Interviewer: What surface of the target does the binder cover?

Designer: Mostly a face of beta strands and adjoining loops, mixing charged and nonpolar side chains, on the UPF0235 protein Pla100_00900 from Pirellulaceae. Every structure and change in binding here is computed, not measured.

Interviewer: The target sequence is: MSDVSFLSSYGPDAVLKVHATPGAKRESVGGVHDGALRVCVTAPADKGRANEAIIKAIAKSLCLKPRQIELTSGLTSRRKAFRIVDAPSDLSERLSQLLNPKP

The starting nanobody, numbered sequentially along its chain, is: QVQLVESGGGLVQAGGSLRLSCAASGFLFNVVYWAWYRQAPGKEREWVAAISVKTGTTRYADSVKGRFTISRDNAKNTVYLQMNSLKPEDTAVYYCNVQRNTDDFDPEQYWGQGTQVTVSA

Predicted starting complex, target first:
Amino acid sequence: MSDVSFLSSYGPDAVLKVHATPGAKRESVGGVHDGALRVCVTAPADKGRANEAIIKAIAKSLCLKPRQIELTSGLTSRRKAFRIVDAPSDLSERLSQLLNPKP
Amino acid sequence: QVQLVESGGGLVQAGGSLRLSCAASGFLFNVVYWAWYRQAPGKEREWVAAISVKTGTTRYADSVKGRFTISRDNAKNTVYLQMNSLKPEDTAVYYCNVQRNTDDFDPEQYWGQGTQVTVSA
């Protein structure tokens, strides 16, 4: 059940829907919340710092470069969308593996 | 009401050039990308080129790199596609596309009606 409905293709790019939790106790990327990838970062809800931390966490978890990831929606919202510039062809598979860890 | 109107299409011999234009009418805010797509008969629409509004960075499909140039007029809501060294396989309807940020979680897209480019051998 690797439904990645929160990842969409846009030409050579993809758009990733995220539900963000700033100020969390630990950084984590994984799970699905309200139709979006759950991302927790320890950075405070200062919109500049939290968004930067979210980008870095996504990049690390999906083996992307941070500069590939741009916020496109939700500057001050927990419900955010990120464009992944020049998305690798196996991005959906990487995301499915992240979401489907061994029990 | 946003409308994208393409122009500049036509018939050209292989090796020739055409310049497409796309003008936006109406209020268009928070644009992140302008892009060109094309659709040949019997094929799916494919991405051709894009330009980032914020950075001006241009990107191209491999099939058109070195032959096509996308550009934007900063003073107008207009983008261009300069197409050089045209080949018969470039024959398609060319569509202008705009992508904008929204607060609604999903980016919005706007499409033009298309302009025909026909490249004869």
């Amino acid at each position: 059940m690797s439904d990645v409905s929160f990842l969409s293709s846009y030409g050579p790019d993809a758009v990733l829907k995220v539900h963000a939790t700033p100020g969390a106790k630990r950084e984590s990327v994984g799970g699905v919340h309200d139709g979006a990838l759950r991302v927790c970062v320890t950075a405070p809800a200062d919109k500049g710092r939290a968004n930067e931390a979210i980008i870095k966490a996504i990049a690390k978890s999906l083996c992307l470069k941070p500069r590939q990831i741009e916020l496109t929606s939700g500057l001050t919202s927990r419900r955010k969308a990120f464009r992944i510039v020049d998305a690798p062809s196996d991005l959906s598979e990487r995301l499915s593996q992240l979401l489907n860890p061994k029990p | 009401q946003v409308q994208l109107v393409e122009s500049g299409g036509g018939l050209v011999q292989a090796g020739g050039s055409l310049r497409l234009s796309c003008a936006a009418s109406g209020f268009l805010f928070n644009v992140v990308y302008w892009a060109w797509y094309r659709q040949a008969p019997g094929k799916e629409r494919e991405w051709v080129a894009a330009i980032s509004v914020k950075t001006g960075t241009t990107r191209y499909a491999d099939s058109v790199k070195g032959r096509f140039t996308i550009s934007r007029d900063n003073a107008k809501n207009t983008v261009y596609l300069q197409m050089n060294s045209l080949k018969p396989e470039d024959t398609a309807v060319y569509y202008c596309n705009v992508q904008r940020n929204t607060d609604d979680f999903d980016p919005e897209q706007y499409w033009g009606q298309g302009t025909q480019v026909t490249v004869s051998a």

What does replacing the binder's Arg59 with Met do in CDR2?

Designer: Predicted binding is reduced. Arg59 forms salt bridges with target Asp13 and Asp86 and rests against Val85. Methionine cannot pair with those acids, which may explain why the variant has no reliable placement.

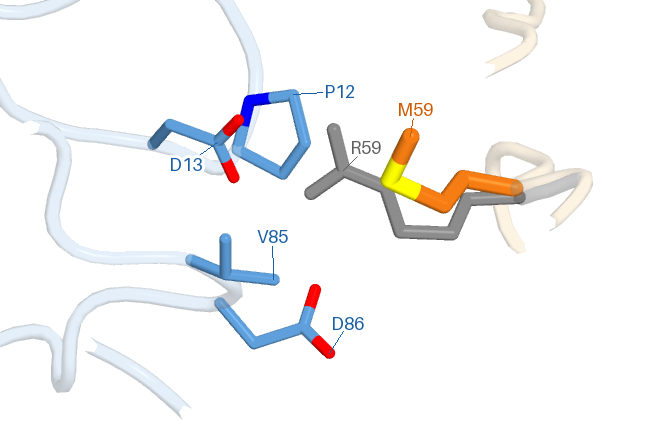
Arg59 to Met, overlaid on the earlier pose near target Asp13, Val85 and Asp86, with the old side chain gray, the new orange and the target blue. In every panel, a dashed line is a polar contact in that particular model; the text follows the consensus of the predictions, so the two can differ.

Interviewer: And nearby, Thr57 to Arg?

Designer: That is predicted to be advantageous. Threonine makes no consistent contact, whereas the longer, positive arginine reaches target Asp86 in a salt bridge. This becomes the working design.

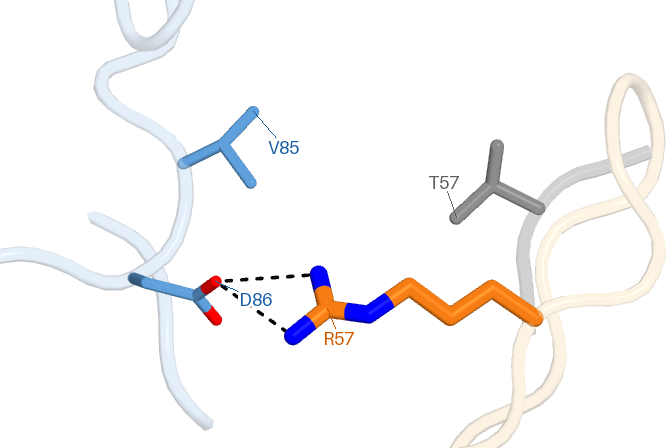
Thr57 to Arg beside target Val85 and Asp86.

Interviewer: What about Asn101 to Leu in CDR3?

Designer: It is predicted to bind worse. Asparagine lies against target Thr72, and with leucine the pose is uncertain. A purely nonpolar side chain may suit this polar strand poorly.

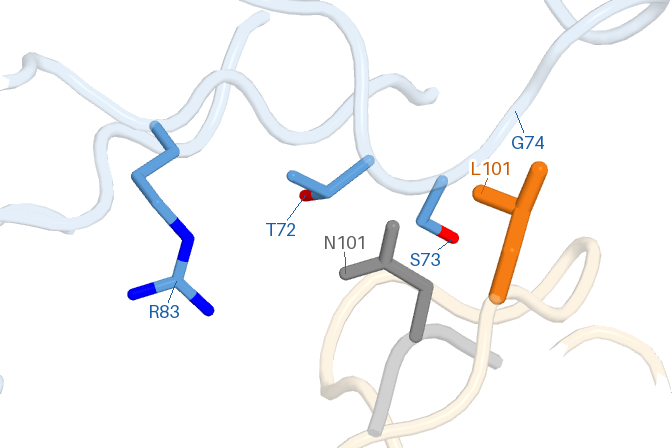
Asn101 to Leu near target Thr72, Ser73 and Gly74.

Interviewer: Tyr33 to Pro, in CDR1?

Designer: The modelled interface deteriorates. In this working design, Tyr33 hydrogen-bonds to the backbone of target Tyr10. Proline lacks that reach and constrains the binder's backbone, and no dependable pose emerges.

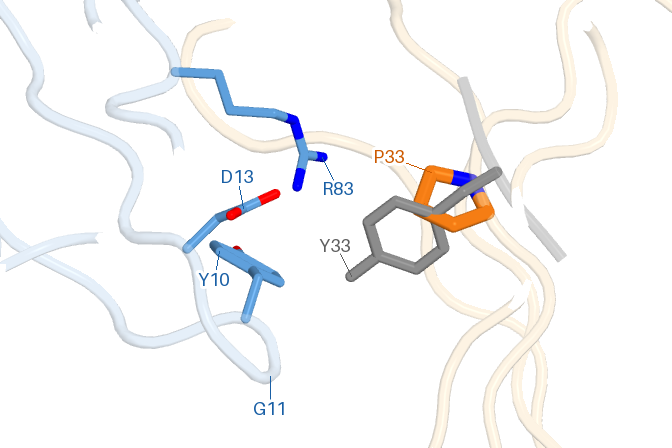
Tyr33 to Pro near target Tyr10 and Arg83.

Interviewer: How does Asp106 to Leu fare in CDR3?

Designer: Predicted binding is greatly improved. Aspartate has a salt bridge with target Lys17; leucine instead nestles against Ser8, Val15 and Lys17. Binder Pro107 also gains a backbone hydrogen bond to target Tyr10. Covering valine and lysine's hydrocarbon stem seems worth more than the charge pair. Leu106 joins Arg57 in the working design.

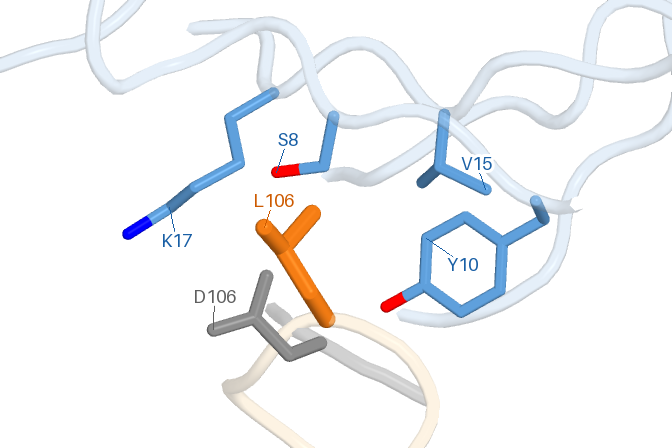
Asp106 to Leu among target Ser8, Val15 and Lys17.

Interviewer: And Tyr33 to Pro on this background?

Designer: It is predicted to be very damaging. The tyrosine ring now lies against target Arg83. Proline cannot supply that broad surface, and the placement is again unreliable.

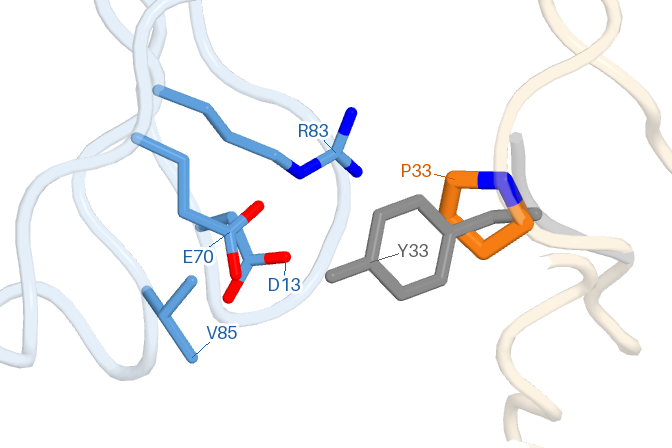
Tyr33 to Pro, overlaid on the earlier pose near target Glu70 and Arg83.

Interviewer: Suppose Gln99 to Glu, Asn101 to His and Leu106 to Asp come together in CDR3?

Designer: Predicted binding is reduced. Glu99 bonds to target Thr72 and turns glutamine's hydrogen bond with Arg83 into a salt bridge, while His101 extends along Thr72 to Leu75. Asp106 pairs with Lys17 again, but leucine's packing goes, as do binder Pro107's contacts with Tyr10 and Arg57's bridge to Asp86. Undoing Leu106 is a plausible cause, though it isn't isolated here.

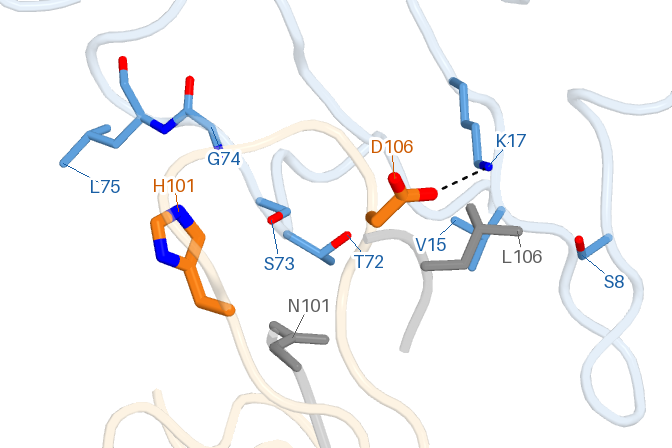
Asn101 to His and Leu106 to Asp, with target Val15, Lys17 and Thr72 to Leu75.

Interviewer: What of Arg59 to Thr, Phe105 to Trp and Leu106 to Ile?

Designer: The variant is predicted to bind much worse. In CDR3, Trp105 spreads over target Lys17, Asp34, Ala36, Arg79 and Lys80, where phenylalanine only grazes Ser73. But Thr59 trades both salt bridges for contact with Pro12, and Ile106 leaves leucine's patch. The pose shifts, and the framework's Tyr37 loses its hydrogen bond to target Gly11. These losses probably outweigh the gains.

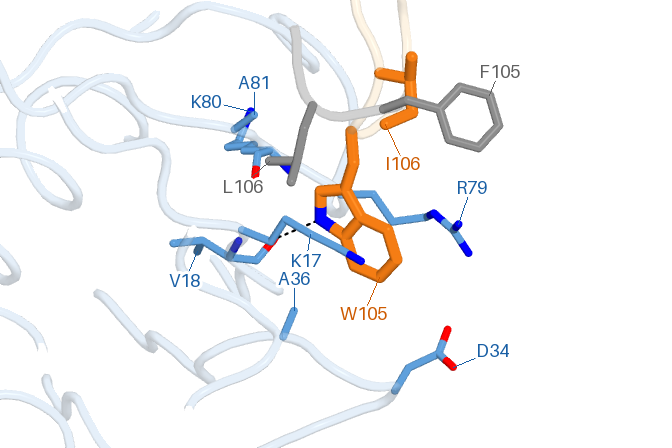
Phe105 to Trp and Leu106 to Ile, with target Lys17, Asp34, Ala36, Arg79 and Lys80.

Interviewer: Tyr33 to Phe?

Designer: It is predicted to be tolerated, with binding about unchanged. Either ring rests on target Arg83, suggesting that the hydroxyl is dispensable, although binder Asn101 loses its hydrogen bond to Thr72's backbone. The working design keeps tyrosine.

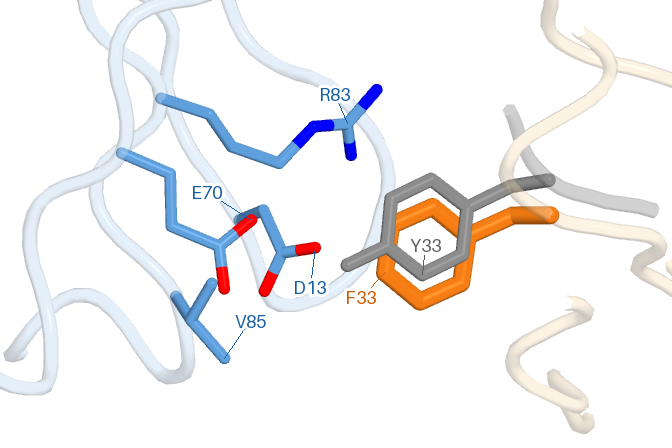
Tyr33 to Phe beside target Glu70 and Arg83.

Interviewer: Asn101 to Tyr, Thr102 to His and Pro107 to Tyr, all in CDR3?

Designer: The modelled interface deteriorates sharply. Tyr101 touches target Ser73 but gives up the bond to Thr72, and His102 finds no lasting partner. Tyr107 still covers Tyr10 and Val15 and bonds to Arg83, but loses the backbone bond to Tyr10. Binder Leu106 also leaves Val15 and Lys17. Three larger side chains may unsettle the loop.

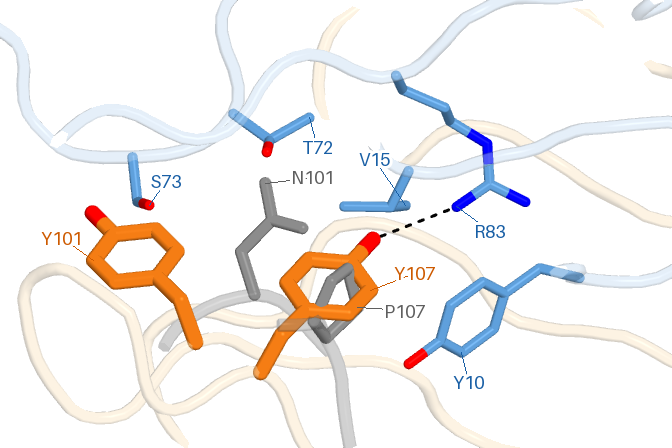
Pro107 to Tyr and Asn101 to Tyr, near target Tyr10, Val15, Ser73 and Arg83.

Interviewer: What happens with Tyr33 to Glu, Asn101 to His and Thr102 to Tyr?

Designer: Predicted binding is greatly reduced, with no trustworthy pose. Glutamate could in principle pair with target Arg83, but it removes the ring lying there and brings an acid near Glu70. The three effects cannot be separated.

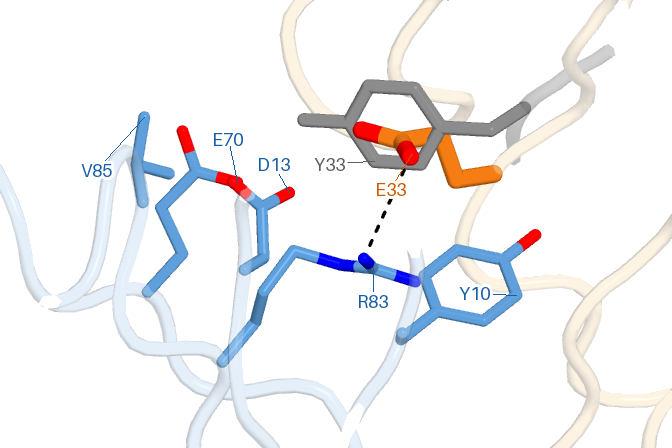
Tyr33 to Glu near target Glu70 and Arg83.

Interviewer: And Tyr33 to Trp, Asn101 to Leu and Thr102 to Ala?

Designer: That is predicted to be highly damaging, and the binder's position is unresolved. Tryptophan may be too bulky beside target Arg83, but Leu101, already unfavorable alone, cannot hydrogen-bond to Thr72 and could be responsible.

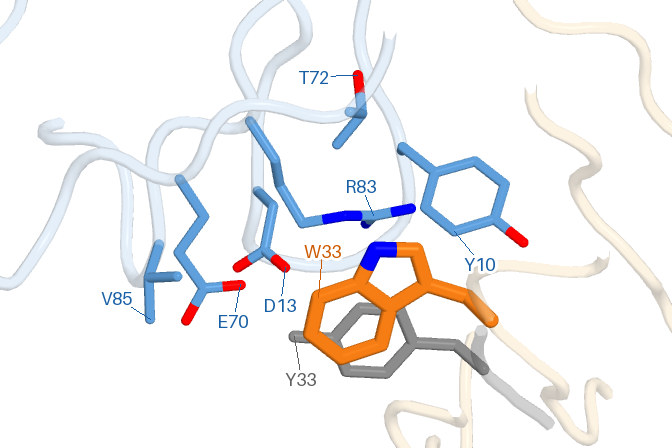
Tyr33 to Trp near target Glu70, Thr72 and Arg83.

Interviewer: Asn101 to Asp by itself?

Designer: It is predicted to bind far worse. Asparagine hydrogen-bonds to the backbone of target Thr72, whereas aspartate only brushes that residue. The shapes are similar, so losing the amide donor or adding negative charge probably matters.

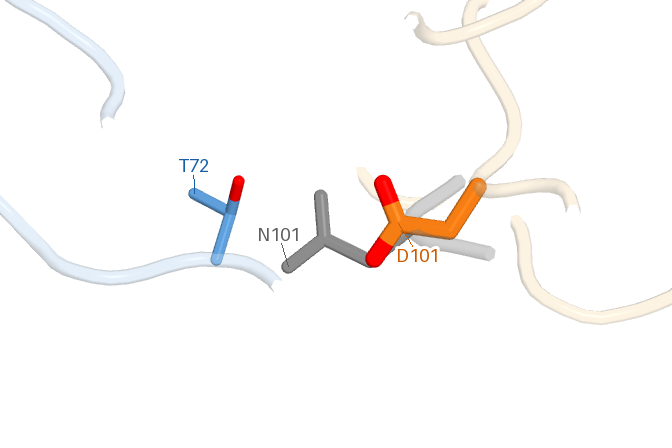
Asn101 to Asp beside target Thr72.

Interviewer: Gln99 to Ile?

Designer: The modelled interface deteriorates severely. Glutamine touches target Tyr10 and hydrogen-bonds to Arg83. Branched, nonpolar isoleucine cannot make that bond, perhaps explaining why no convincing pose appears.

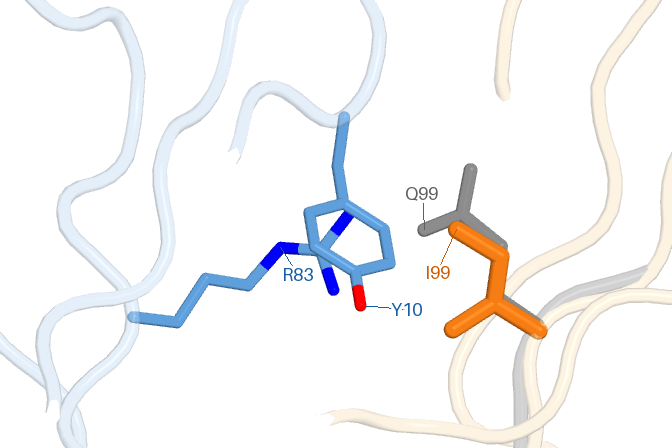
Gln99 to Ile, overlaid on the earlier pose near target Tyr10 and Arg83.

Interviewer: What does Arg59 to Met do with Arg57 and Leu106 present?

Designer: Predicted binding is strongly reduced, and the placement is doubtful. Although Arg59 sits near the like charge of target Arg83, its bridges to Asp13 and Asp86 appear to count for more. Arg57 doesn't seem to compensate.

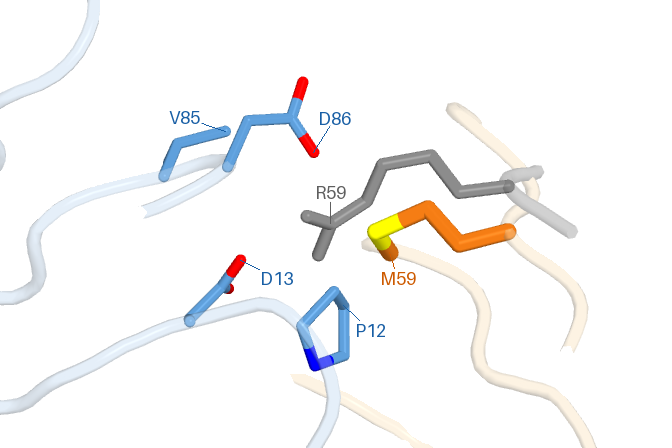
Arg59 to Met near target Asp13, Val85 and Asp86.

Interviewer: Tyr33 to Arg?

Designer: This variant is predicted to bind much worse, without a settled pose. It swaps the ring against target Arg83 for a positive charge, so repulsion and lost packing are both plausible.

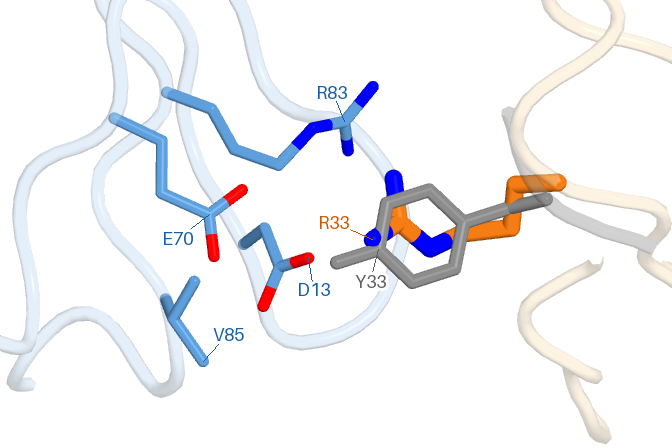
Tyr33 to Arg near target Glu70 and Arg83.

Interviewer: Pro107 to Leu?

Designer: It is predicted to be very damaging. Leucine keeps the backbone bond to target Tyr10 and the packing against Tyr10 and Val15. Elsewhere, binder Arg57 loses Asp86 and Leu106 loses Val15, but the contacts don't readily explain so large a drop.

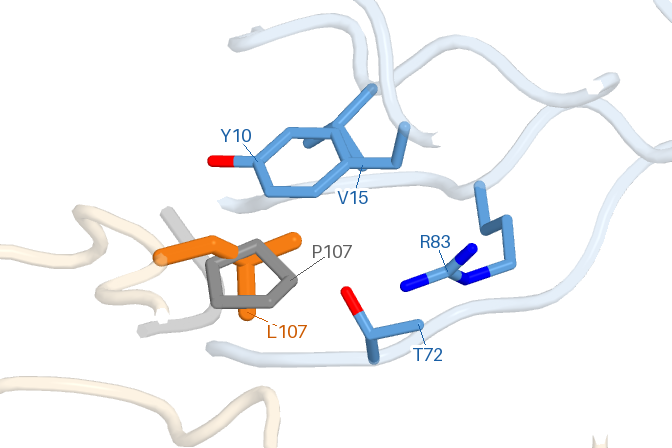
Pro107 to Leu beside target Tyr10 and Val15.

Interviewer: And Asn101 to His, Phe105 to Trp and Pro107 to Leu together?

Designer: The modelled interface improves. His101 hydrogen-bonds to target Thr72 and also touches Ser73. Where phenylalanine makes little contact, Trp105 settles among Lys17, Val18, His19, Asp34, Ala36, Arg79 and Lys80, bonding to the backbones of Val18 and Lys80. Leu107 preserves proline's contacts, and binder Asp104 gains a hydrogen bond to Ser77.

Binder Arg57 loses Asp86, however, and Leu106 loses Val15 and Lys17. Tryptophan's broad fit may compensate, but each replacement also occurs in a poorer variant, so the credit belongs to the combination. It becomes the working design.

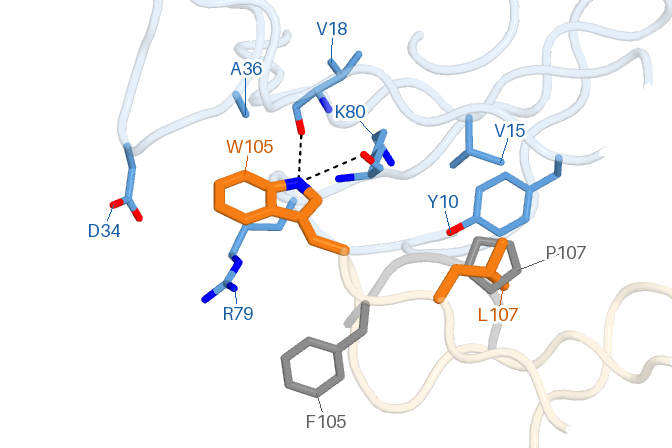
Phe105 to Trp and Pro107 to Leu, with target Tyr10, Val15, Val18, Asp34, Ala36, Arg79 and Lys80.

Interviewer: Which design is best overall?

Designer: That one, carrying Arg57, His101, Trp105, Leu106 and Leu107. It is predicted to bind far better than the start, with a confidently modelled interface.

Its sequence is: QVQLVESGGGLVQAGGSLRLSCAASGFLFNVVYWAWYRQAPGKEREWVAAISVKTGRTRYADSVKGRFTISRDNAKNTVYLQMNSLKPEDTAVYYCNVQRHTDDWLLEQYWGQGTQVTVSA

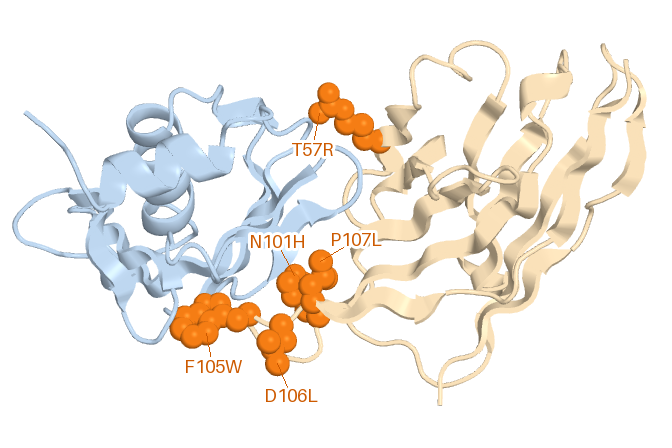
The final complex, with the target pale blue, the binder pale orange and side chains that differ from the start as orange spheres.

Interviewer: What does this target want from a binder?

Designer: The predictions favor arginine at binder position 59 for target Asp13 and Asp86, and tyrosine or phenylalanine at 33 against Arg83. They favor glutamine at 99 for Arg83, and asparagine or, in the right combination, histidine at 101 for Thr72. Framework Tyr37 and Trp47 cover the target's Gly11 and Pro12.

In CDR3, they favor nonpolar cover of target Tyr10, Val15 and Lys17. Leucine at 106 helps when introduced, as does arginine at 57, though neither keeps a steady contact in the final model. There, Trp105 covers Lys17 and its neighbors, and Leu107 covers Tyr10 and Val15.

They disfavor removing the charge at 59, proline or arginine at 33, isoleucine at 99, leucine or aspartate at 101, and Leu107 without its accompanying replacements.